# A nanobody against a nuclear transport factor 2 family protein

This site on a nuclear transport factor 2 family protein mixes aromatic and aliphatic side chains with charged loops and exposed backbone. A binder has to cover the hydrophobic surface while finding partners for the polar groups it takes away from water. Every structure and outcome described here is computed, and none has been measured.

Target sequence: MTVVHPAQPAEARATGTESAESSESTVRRYYDLVDSGDVAGLVSLFTPDATYHRPGYRPMVGHEAMTSFYSGERVIKEGRHTLDTVVEHGARIAVHGEFNGVLRDESTVSLRFADFFQVAGDGRFSRRDTFFFAPLV

Starting nanobody: EVQLVESGGGVVQPGGSLRLSCAASGFLSGYDVLSWVRQAPGKGPEWVSSILIRNGRTMYADSVKGRFTISRDNSKNTLYLQMNSLRPEDTALYYCAKDDLAGMGTDRSSQGTLVTVSS

The two are predicted to dock like this:
Amino acid sequence: MTVVHPAQPAEARATGTESAESSESTVRRYYDLVDSGDVAGLVSLFTPDATYHRPGYRPMVGHEAMTSFYSGERVIKEGRHTLDTVVEHGARIAVHGEFNGVLRDESTVSLRFADFFQVAGDGRFSRRDTFFFAPLV
Amino acid sequence: EVQLVESGGGVVQPGGSLRLSCAASGFLSGYDVLSWVRQAPGKGPEWVSSILIRNGRTMYADSVKGRFTISRDNSKNTLYLQMNSLRPEDTALYYCAKDDLAGMGTDRSSQGTLVTVSS
């Protein structure tokens, strides 16, 4: 009597580390810290020499520049990032989502964004690149 | 490198007028907001006014509504603040700033332009 083994389908594998926190979980926590205004917490997720690249500006470099950026007097009272897609490939994480904010005059703003993160060996971000879904003309 | 440079401050009597300018040298997206922020002697920073790049919507602090007007010259990438009916409590160092909405942060000029309202 012959026993037939069914073929196993290819399985999807998470490529994250088994350290205290996966790269995707760290990215989700980053946006939660941004939305809650926890500047020291969000900056701590970056390496000391990390760069943040925004459209039209030189990269921000290091914790002092990032702290200044997140600590300013803003027109936004409240904001929330909603992540639609998070893609991890090696030390790279790509994010697509939507930002919704409430301004000081109680009006609202909504925009779509993408971020690319580079993850360093210790699990912190060494680079963030931000892109907005916006018409040029 | 300087990305925001403001000018036009000075000394004026109560009830007078001044116009501040801010030249922006960076690129602006439709989701950028340009703002004026002031800091009076011995006080923390105070938001004054903003203009949204996409649609030109303006916003004002209650303390300046009806007296100050924010505007922008798109062809020169220049932000203005027309200040009328000035009061001694408007005395401050005035900064222009760019808010990055999705980043939830701001870039502010480092120099400012001093406005002094005194008789």
């Amino acid at each position: 009597m012959t026993v037939v083994h069914p073929a196993q389908p290819a399985e999807a594998r998470a490529t994250g580390t088994e350290s205290a926190e996966s790269s995707e979980s760290t990215v989700r926590r980053y946006y939660d810290l941004v939305d809650s205004g926890d500047v020291a917490g969000l900056v701590s997720l970056f390496t000391p020499d990390a760069t943040y690249h925004r459209p039209g500006y030189r990269p921000m470099v290091g914790h002092e520049a990032m702290t200044s950026f997140y600590s300013g007097e803003r027109v936004i009272k409240e904001g929330r990032h909603t992540l639609d897609t998070v893609v991890e490939h090696g030390a790279r994480i790509a994010v697509h989502g939507e930002f919704n904010g409430v301004l000081r005059d109680e009006s609202t703003v909504s925009l779509r964004f993408a971020d690319f993160f580079q993850v360093a060996g210790d699990g912190r971000f060494s680079r963030r690149d931000t892109f907005f879904f916006a018409p040029l003309v | 490198e300087v990305q925001l440079v403001e000018s036009g401050g000075g000394v004026v009597q109560p009830g007078g007028s001044l116009r501040l300018s801010c030249a922006a040298s960076g690129f602006l997206s439709g989701y950028d907001v340009l703002s004026w922020v002031r800091q009076a002697p011995g006080k923390g920073p105070e938001w004054v006014s903003s203009i949204l790049i996409r649609n030109g919507r303006t916003m004002y602090a209650d303390s300046v509504k009806g007296r100050f007007t924010i505007s922008r010259d798109n062809s020169k990438n220049t932000l203005y603040l027309q200040m009328n009916s000035l009061r001694p409590e408007d005395t401050a160092l005035y900064y222009c700033a760019k808010d990055d909405l999705a980043g939830m942060g701001t870039d502010r000029s480092s120099q400012g332009t001093l406005v002094t309202v005194s008789s």

Numbering is sequential along each chain and follows no antibody scheme. Each candidate is compared with the reference, the best design so far.

## CDR3 and the hydrophobic pocket

The first candidate changes Ala102 to His and Gly105 to Met in the nanobody's CDR3 loop, and is strongly disfavored by the calculation. In the reference, Ala102 rests against target Phe99 and Phe132 while its backbone hydrogen-bonds to His81, and Gly105 grazes target Phe69, Tyr70 and Arg74. The candidate cannot be placed reliably, perhaps because there is too little room for the added bulk.

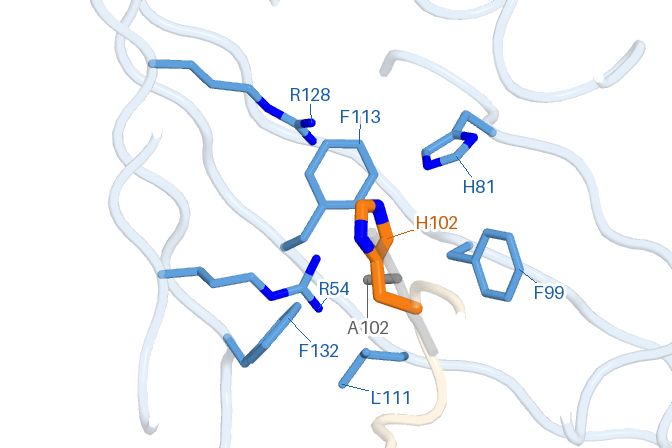
Ala102 to His near target His81, Phe99 and Phe132, with the old side chain gray, the new one orange and target residues blue. Dashes in these pictures mark polar contacts in a single prediction; the discussion ignores those that don't recur across predictions.

With Ala102 to Thr and Met104 to Pro, the modelled interface deteriorates sharply. Met104 ordinarily lies among target Val34, Arg74, Gly79, His81 and Phe99, with a backbone hydrogen bond to Arg74. Proline lacks both that reach and an amide hydrogen, a plausible cost, although no trustworthy pose emerges and threonine may also contribute.

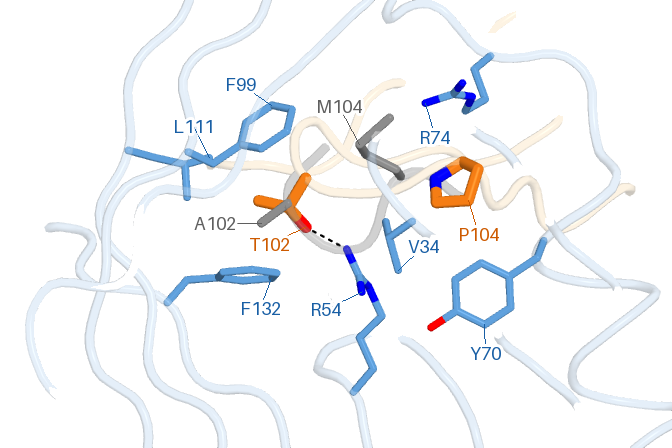
Met104 to Pro and Ala102 to Thr, with target Val34, Arg74 and Phe99.

Changing Asp99 to Lys and Asp107 to Leu is computed to be very unfavorable. Asp99 lies against target Arg74 and hydrogen-bonds to the Val75 backbone, while Asp107 forms a salt bridge with target Arg54. The new pose is uncertain, but removing acids beside arginines probably spoils the charge pairing.

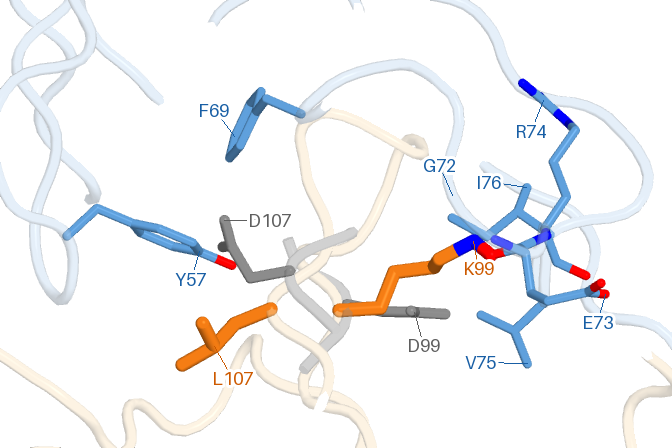
Asp99 to Lys and Asp107 to Leu, with target Tyr57, Arg74 and Val75.

Leu101 to Gly with Thr106 to Met is disfavored. Glycine gives up leucine's packing against target Ile76 and Val109. Methionine preserves the backbone hydrogen bond to target Phe69 and also reaches Glu73, so the missing leucine is the likelier cost.

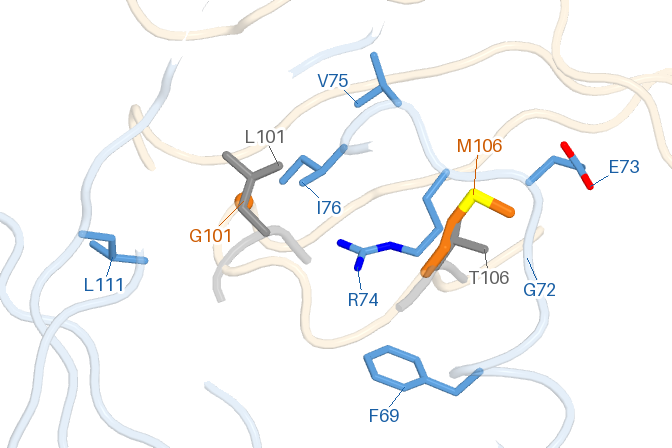
Thr106 to Met and Leu101 to Gly, with target Phe69, Glu73 and Ile76.

Asp99 to Phe and Gly105 to Leu together are strongly disfavored. No dependable pose results. Phenylalanine cannot reproduce aspartate's hydrogen bond to target Val75, and leucine may crowd the space beside target Phe69 and Tyr70.

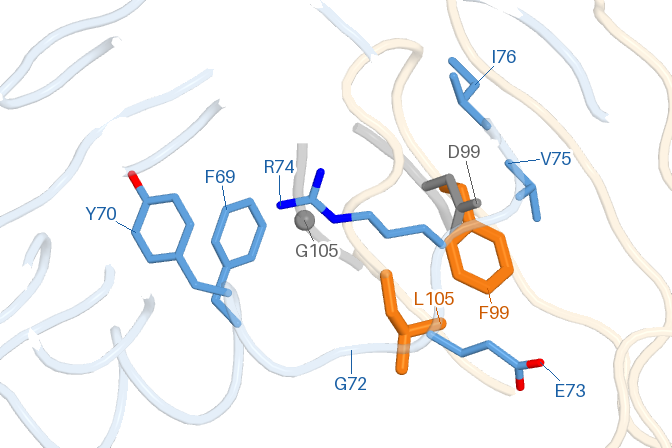
Asp99 to Phe and Gly105 to Leu, with target Phe69, Tyr70 and Val75.

Pairing Gly26 to Phe in CDR1 with Ala102 to Thr is computed to be unfavorable. Gly26 has no persistent target contact to lose, whereas a branched residue at 102 might fit poorly against target Phe99 and Phe132. Without a reliable pose, that remains a guess.

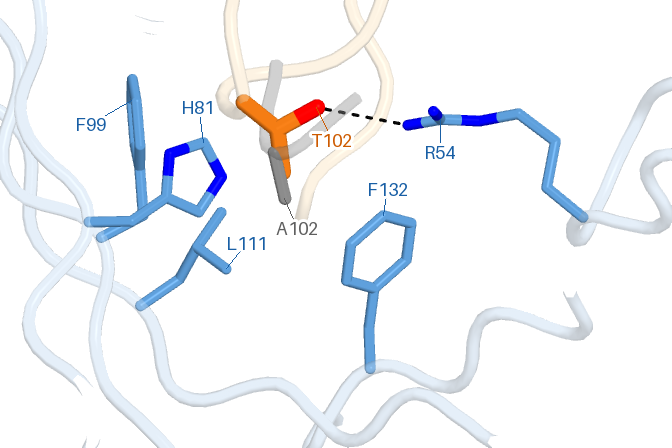
Ala102 to Thr, with target His81, Phe99 and Phe132.

When Gly103 goes to Leu and Met104 to Trp, the modelled interface deteriorates greatly. Gly103 sits just within reach of target Val34, Tyr52, Phe69 and Tyr70, and Met104 is already well surrounded. Enlarging both probably overfills the pocket, though the candidate's placement is unresolved.

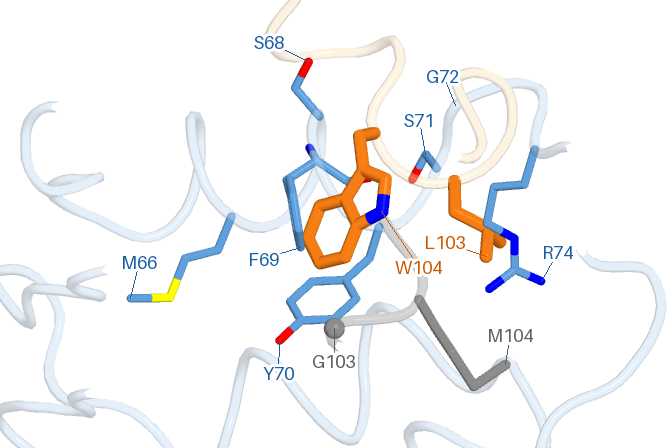
Met104 to Trp and Gly103 to Leu laid onto the reference pose, with target Phe69, Tyr70 and Arg74.

## CDR1, CDR2 and the flanks of CDR3

Phe27 to Pro with Tyr31 to Ala is favored by the calculation and becomes the reference. Pro27 keeps the contact with target Gly56 and adds a backbone hydrogen bond to Tyr57. Ala31 meets target Phe132, where tyrosine lay against Leu111 and Ala134. Elsewhere, binder Ser50 reaches target Val75, binder Asp100 reaches Phe132, and binder Arg54 hydrogen-bonds to the target Ser110 backbone. Smaller CDR1 residues may let the nanobody settle differently.

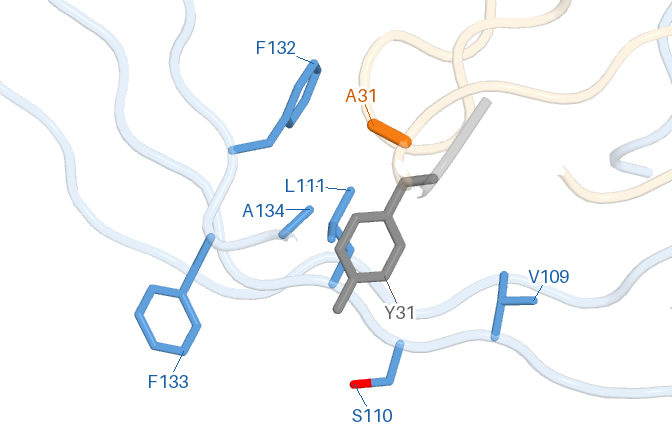
Tyr31 to Ala, with target Leu111, Phe132 and Ala134.

Returning Pro27 to Phe while changing binder Arg54 to Ile in CDR2 is strongly disfavored. The hydrogen bonds from these positions to target Tyr57 and Ser110 disappear, and both replacements only skim the target. Packing against target Glu73, Val75 and Phe69 also recedes, suggesting a wider shift.

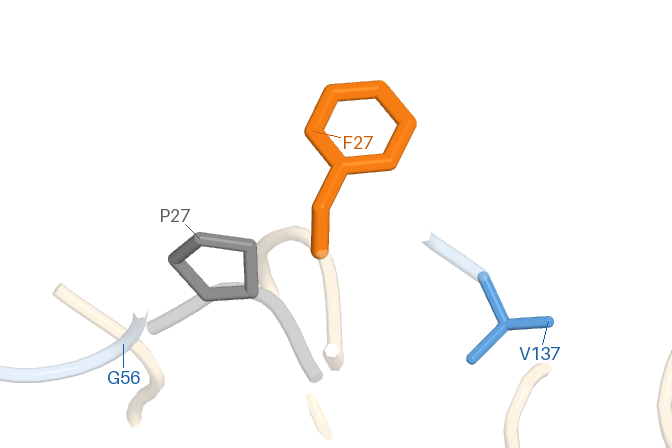
Pro27 to Phe, with target Gly56 and Val137.

Leu101 to Tyr with Thr106 to Glu is computed to be highly unfavorable. Leucine had rested on target Ile76, and threonine on Gly72. A rigid ring and a new charge may be hard to accommodate there, but the pose is too uncertain to tell.

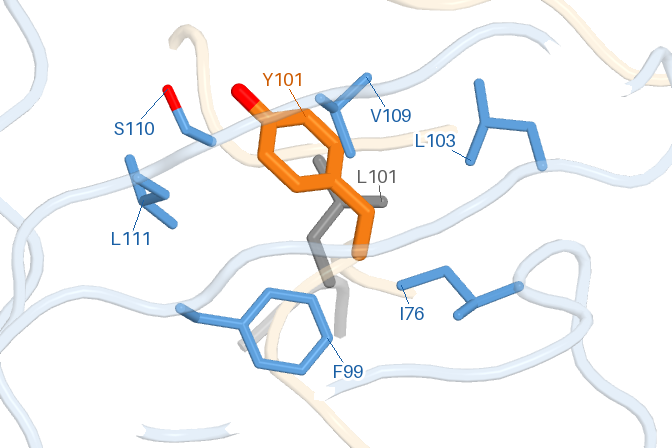
Leu101 to Tyr, with target Ile76, Val109 and Leu111.

With binder Val33 to Ala and Arg54 to Ile, the modelled interface improves, and both are carried forward. Ala33 retains only a glancing contact with target Val75, and Ile54 has no lasting partner. Binder Lys98 gains a backbone hydrogen bond to target Tyr57, Asp100 packs against that tyrosine, and Thr106 trades target Gly72 for Arg74. Both substituted positions lose contact, so any benefit appears indirect.

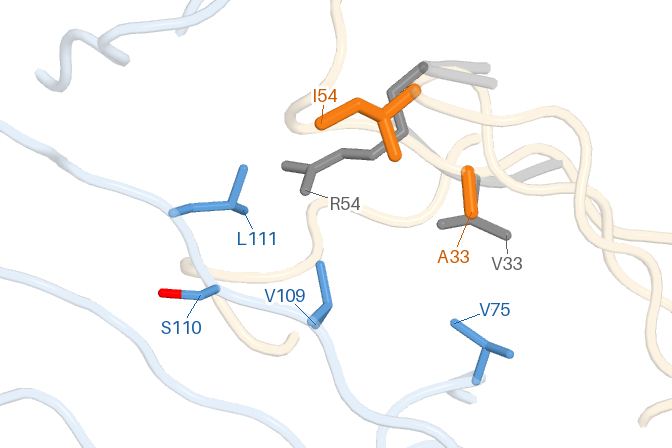
Binder Arg54 to Ile and Val33 to Ala, with target Val75 and Ser110.

The calculation disfavors Ser29 to Asp combined with Thr58 to Arg. Serine's packing against target Leu136 is lost, as is threonine's faint contact with Asp105, and neither new charge finds a stable partner. Binder Ala31 also leaves target Phe132, so CDR1 may be less well seated.

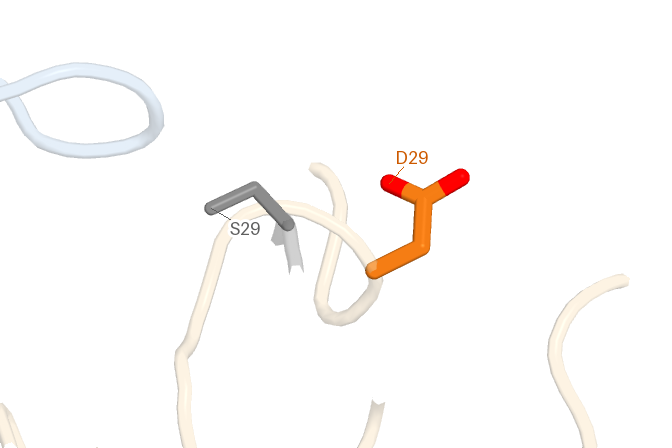
Ser29 to Asp, with the old binder laid onto the new pose and no target residue close enough to draw.

## The tip and base of CDR3, with neighboring loops

Ser29 to Ile with Gly103 to Tyr is strongly disfavored. Residue 29 moves from target Leu136 to Phe132, while Tyr103 reaches target Phe113, Arg128, Thr130 and Phe132 and hydrogen-bonds to Asp115. Binder Lys98 loses its backbone bond to target Tyr57. The added contacts do not explain the result, though fitting the ring may strain the loop.

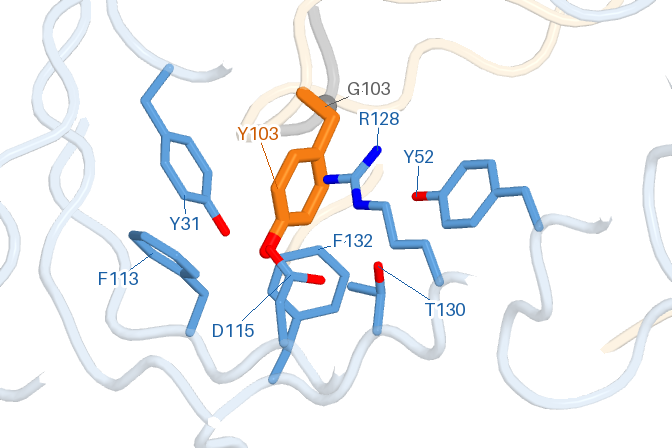
Gly103 to Tyr, with target Phe113, Asp115 and Arg128.

The modelled interface deteriorates markedly with Asp100 to Tyr and Gly103 to Trp. Tyr100 still meets target Tyr57 and Phe69 but forfeits aspartate's salt bridge to target Arg54, which now pairs with binder Asp107. Trp103 spreads across target Pro55, Phe69, Thr130 and Phe132, while binder Ala31 loses Phe132. Bulk here may displace more useful contacts.

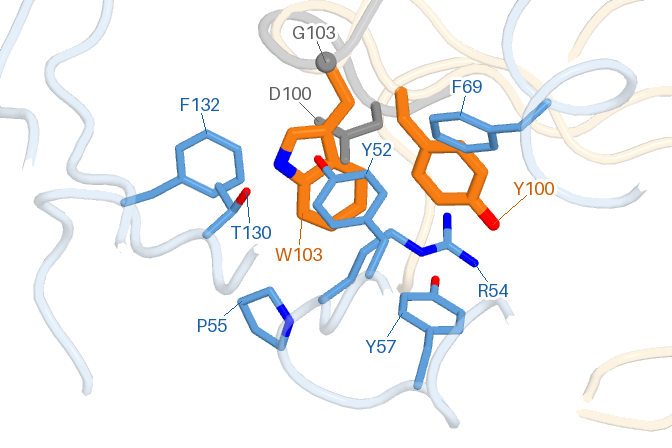
Gly103 to Trp and Asp100 to Tyr, with target Arg54, Phe69 and Phe132.

Gly26 to Ala with Lys98 to Phe is computed to be unfavorable. Residue 26 stays clear of the target. Phenylalanine keeps lysine's packing against target Tyr57, but the hydrogen bonds to target Gly56 and Tyr57 are gone, which may contribute.

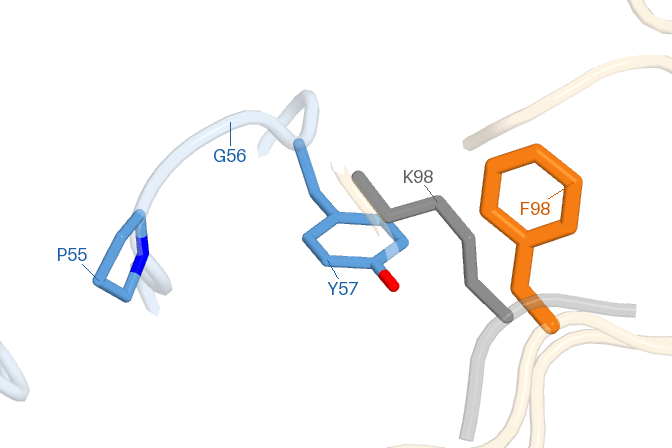
Lys98 to Phe, with target Pro55, Gly56 and Tyr57.

Pro27 to Phe with Met59 to His is favored, and this candidate becomes the reference. Phe27 only brushes target Gly56 and Val137. At the end of CDR2, methionine had packed against target Val75, Leu103 and Asp105. Histidine keeps the latter two and hydrogen-bonds to Asp105 and Ser107, as binder Arg57 releases those same partners. A polar ring plausibly suits this loop, although its effect is not isolated.

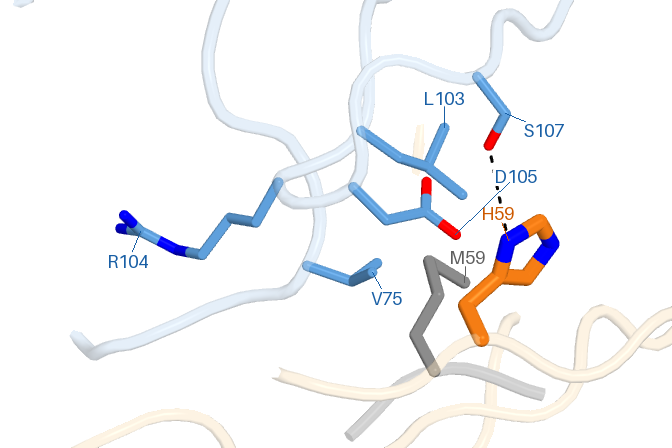
Met59 to His, with target Leu103, Asp105 and Ser107.

Lys98 to Phe together with Gly103 to Ala is disfavored. Phe98 maintains contact with target Tyr57, and the new methyl group meets Phe69. In CDR1, however, Leu28 and Gly30 lose their backbone hydrogen bonds to target Val137 and Pro135, and Ala31 loses Phe132. The cost may therefore lie away from the substitutions themselves.

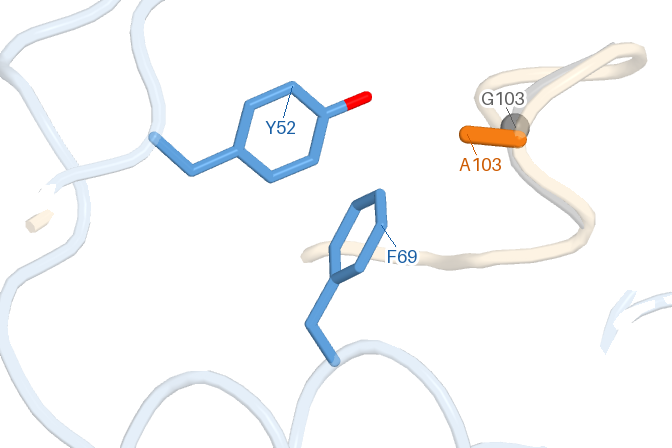
Gly103 to Ala, with target Tyr52 and Phe69.

## CDR2 and the framework face

Ser50 to Tyr with Leu52 to Tyr is computed to be strongly unfavorable. Tyr50 keeps serine's contact with target Val75, adds Leu103 and hydrogen-bonds to Asp105, while residue 52 shifts from target Leu103 to Val109. Binder His59 loses Leu103, and framework Val37 and Pro45 part from target Glu73. The rings may be propping this face away from the target.

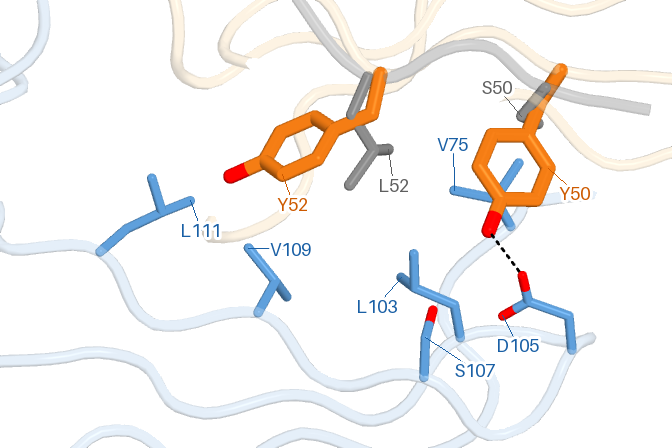
Ser50 to Tyr and Leu52 to Tyr, with target Val75, Leu103, Asp105 and Val109.

## The whole interface

The best design of the series differs from the start by Tyr31 to Ala, Val33 to Ala, Arg54 to Ile and Met59 to His. It is strongly favored over the start, and its interface is predicted with confidence.

Its sequence: EVQLVESGGGVVQPGGSLRLSCAASGFLSGADALSWVRQAPGKGPEWVSSILIINGRTHYADSVKGRFTISRDNSKNTLYLQMNSLRPEDTALYYCAKDDLAGMGTDRSSQGTLVTVSS

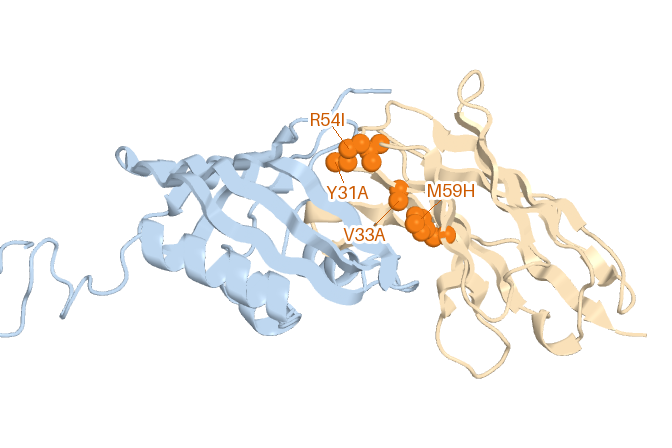
The whole complex, with the target pale blue, the binder pale orange and side chains that differ from the start as orange spheres.

The predictions favor a binder whose CDR3 carries the interface, with small residues at 102, 103 and 105, leucine at 101 against target Ile76, and a flexible methionine at 104 among target Val34, His81 and Phe99. Backbone hydrogen bonds from binder 102, 104 and 106 hold the loop in place. They also favor keeping aspartates at 99, 100 and 107 near target Arg74 and Arg54, and lysine at 98 along target Tyr57.

Around that core, the preferred binder has alanines at 31 and 33, a CDR1 backbone paired with the target's C-terminus, and a hydrogen-bonding histidine at 59. Phe27 and Ile54 each occur in both favored and disfavored candidates, so their value seems to depend on context. Because substitutions come in pairs, all these single-position preferences are inferences. The predictions weigh most heavily against bulk at the CDR3 tip, loss of its acids, and paired aromatic rings at 50 and 52, even where larger side chains touch more of the target.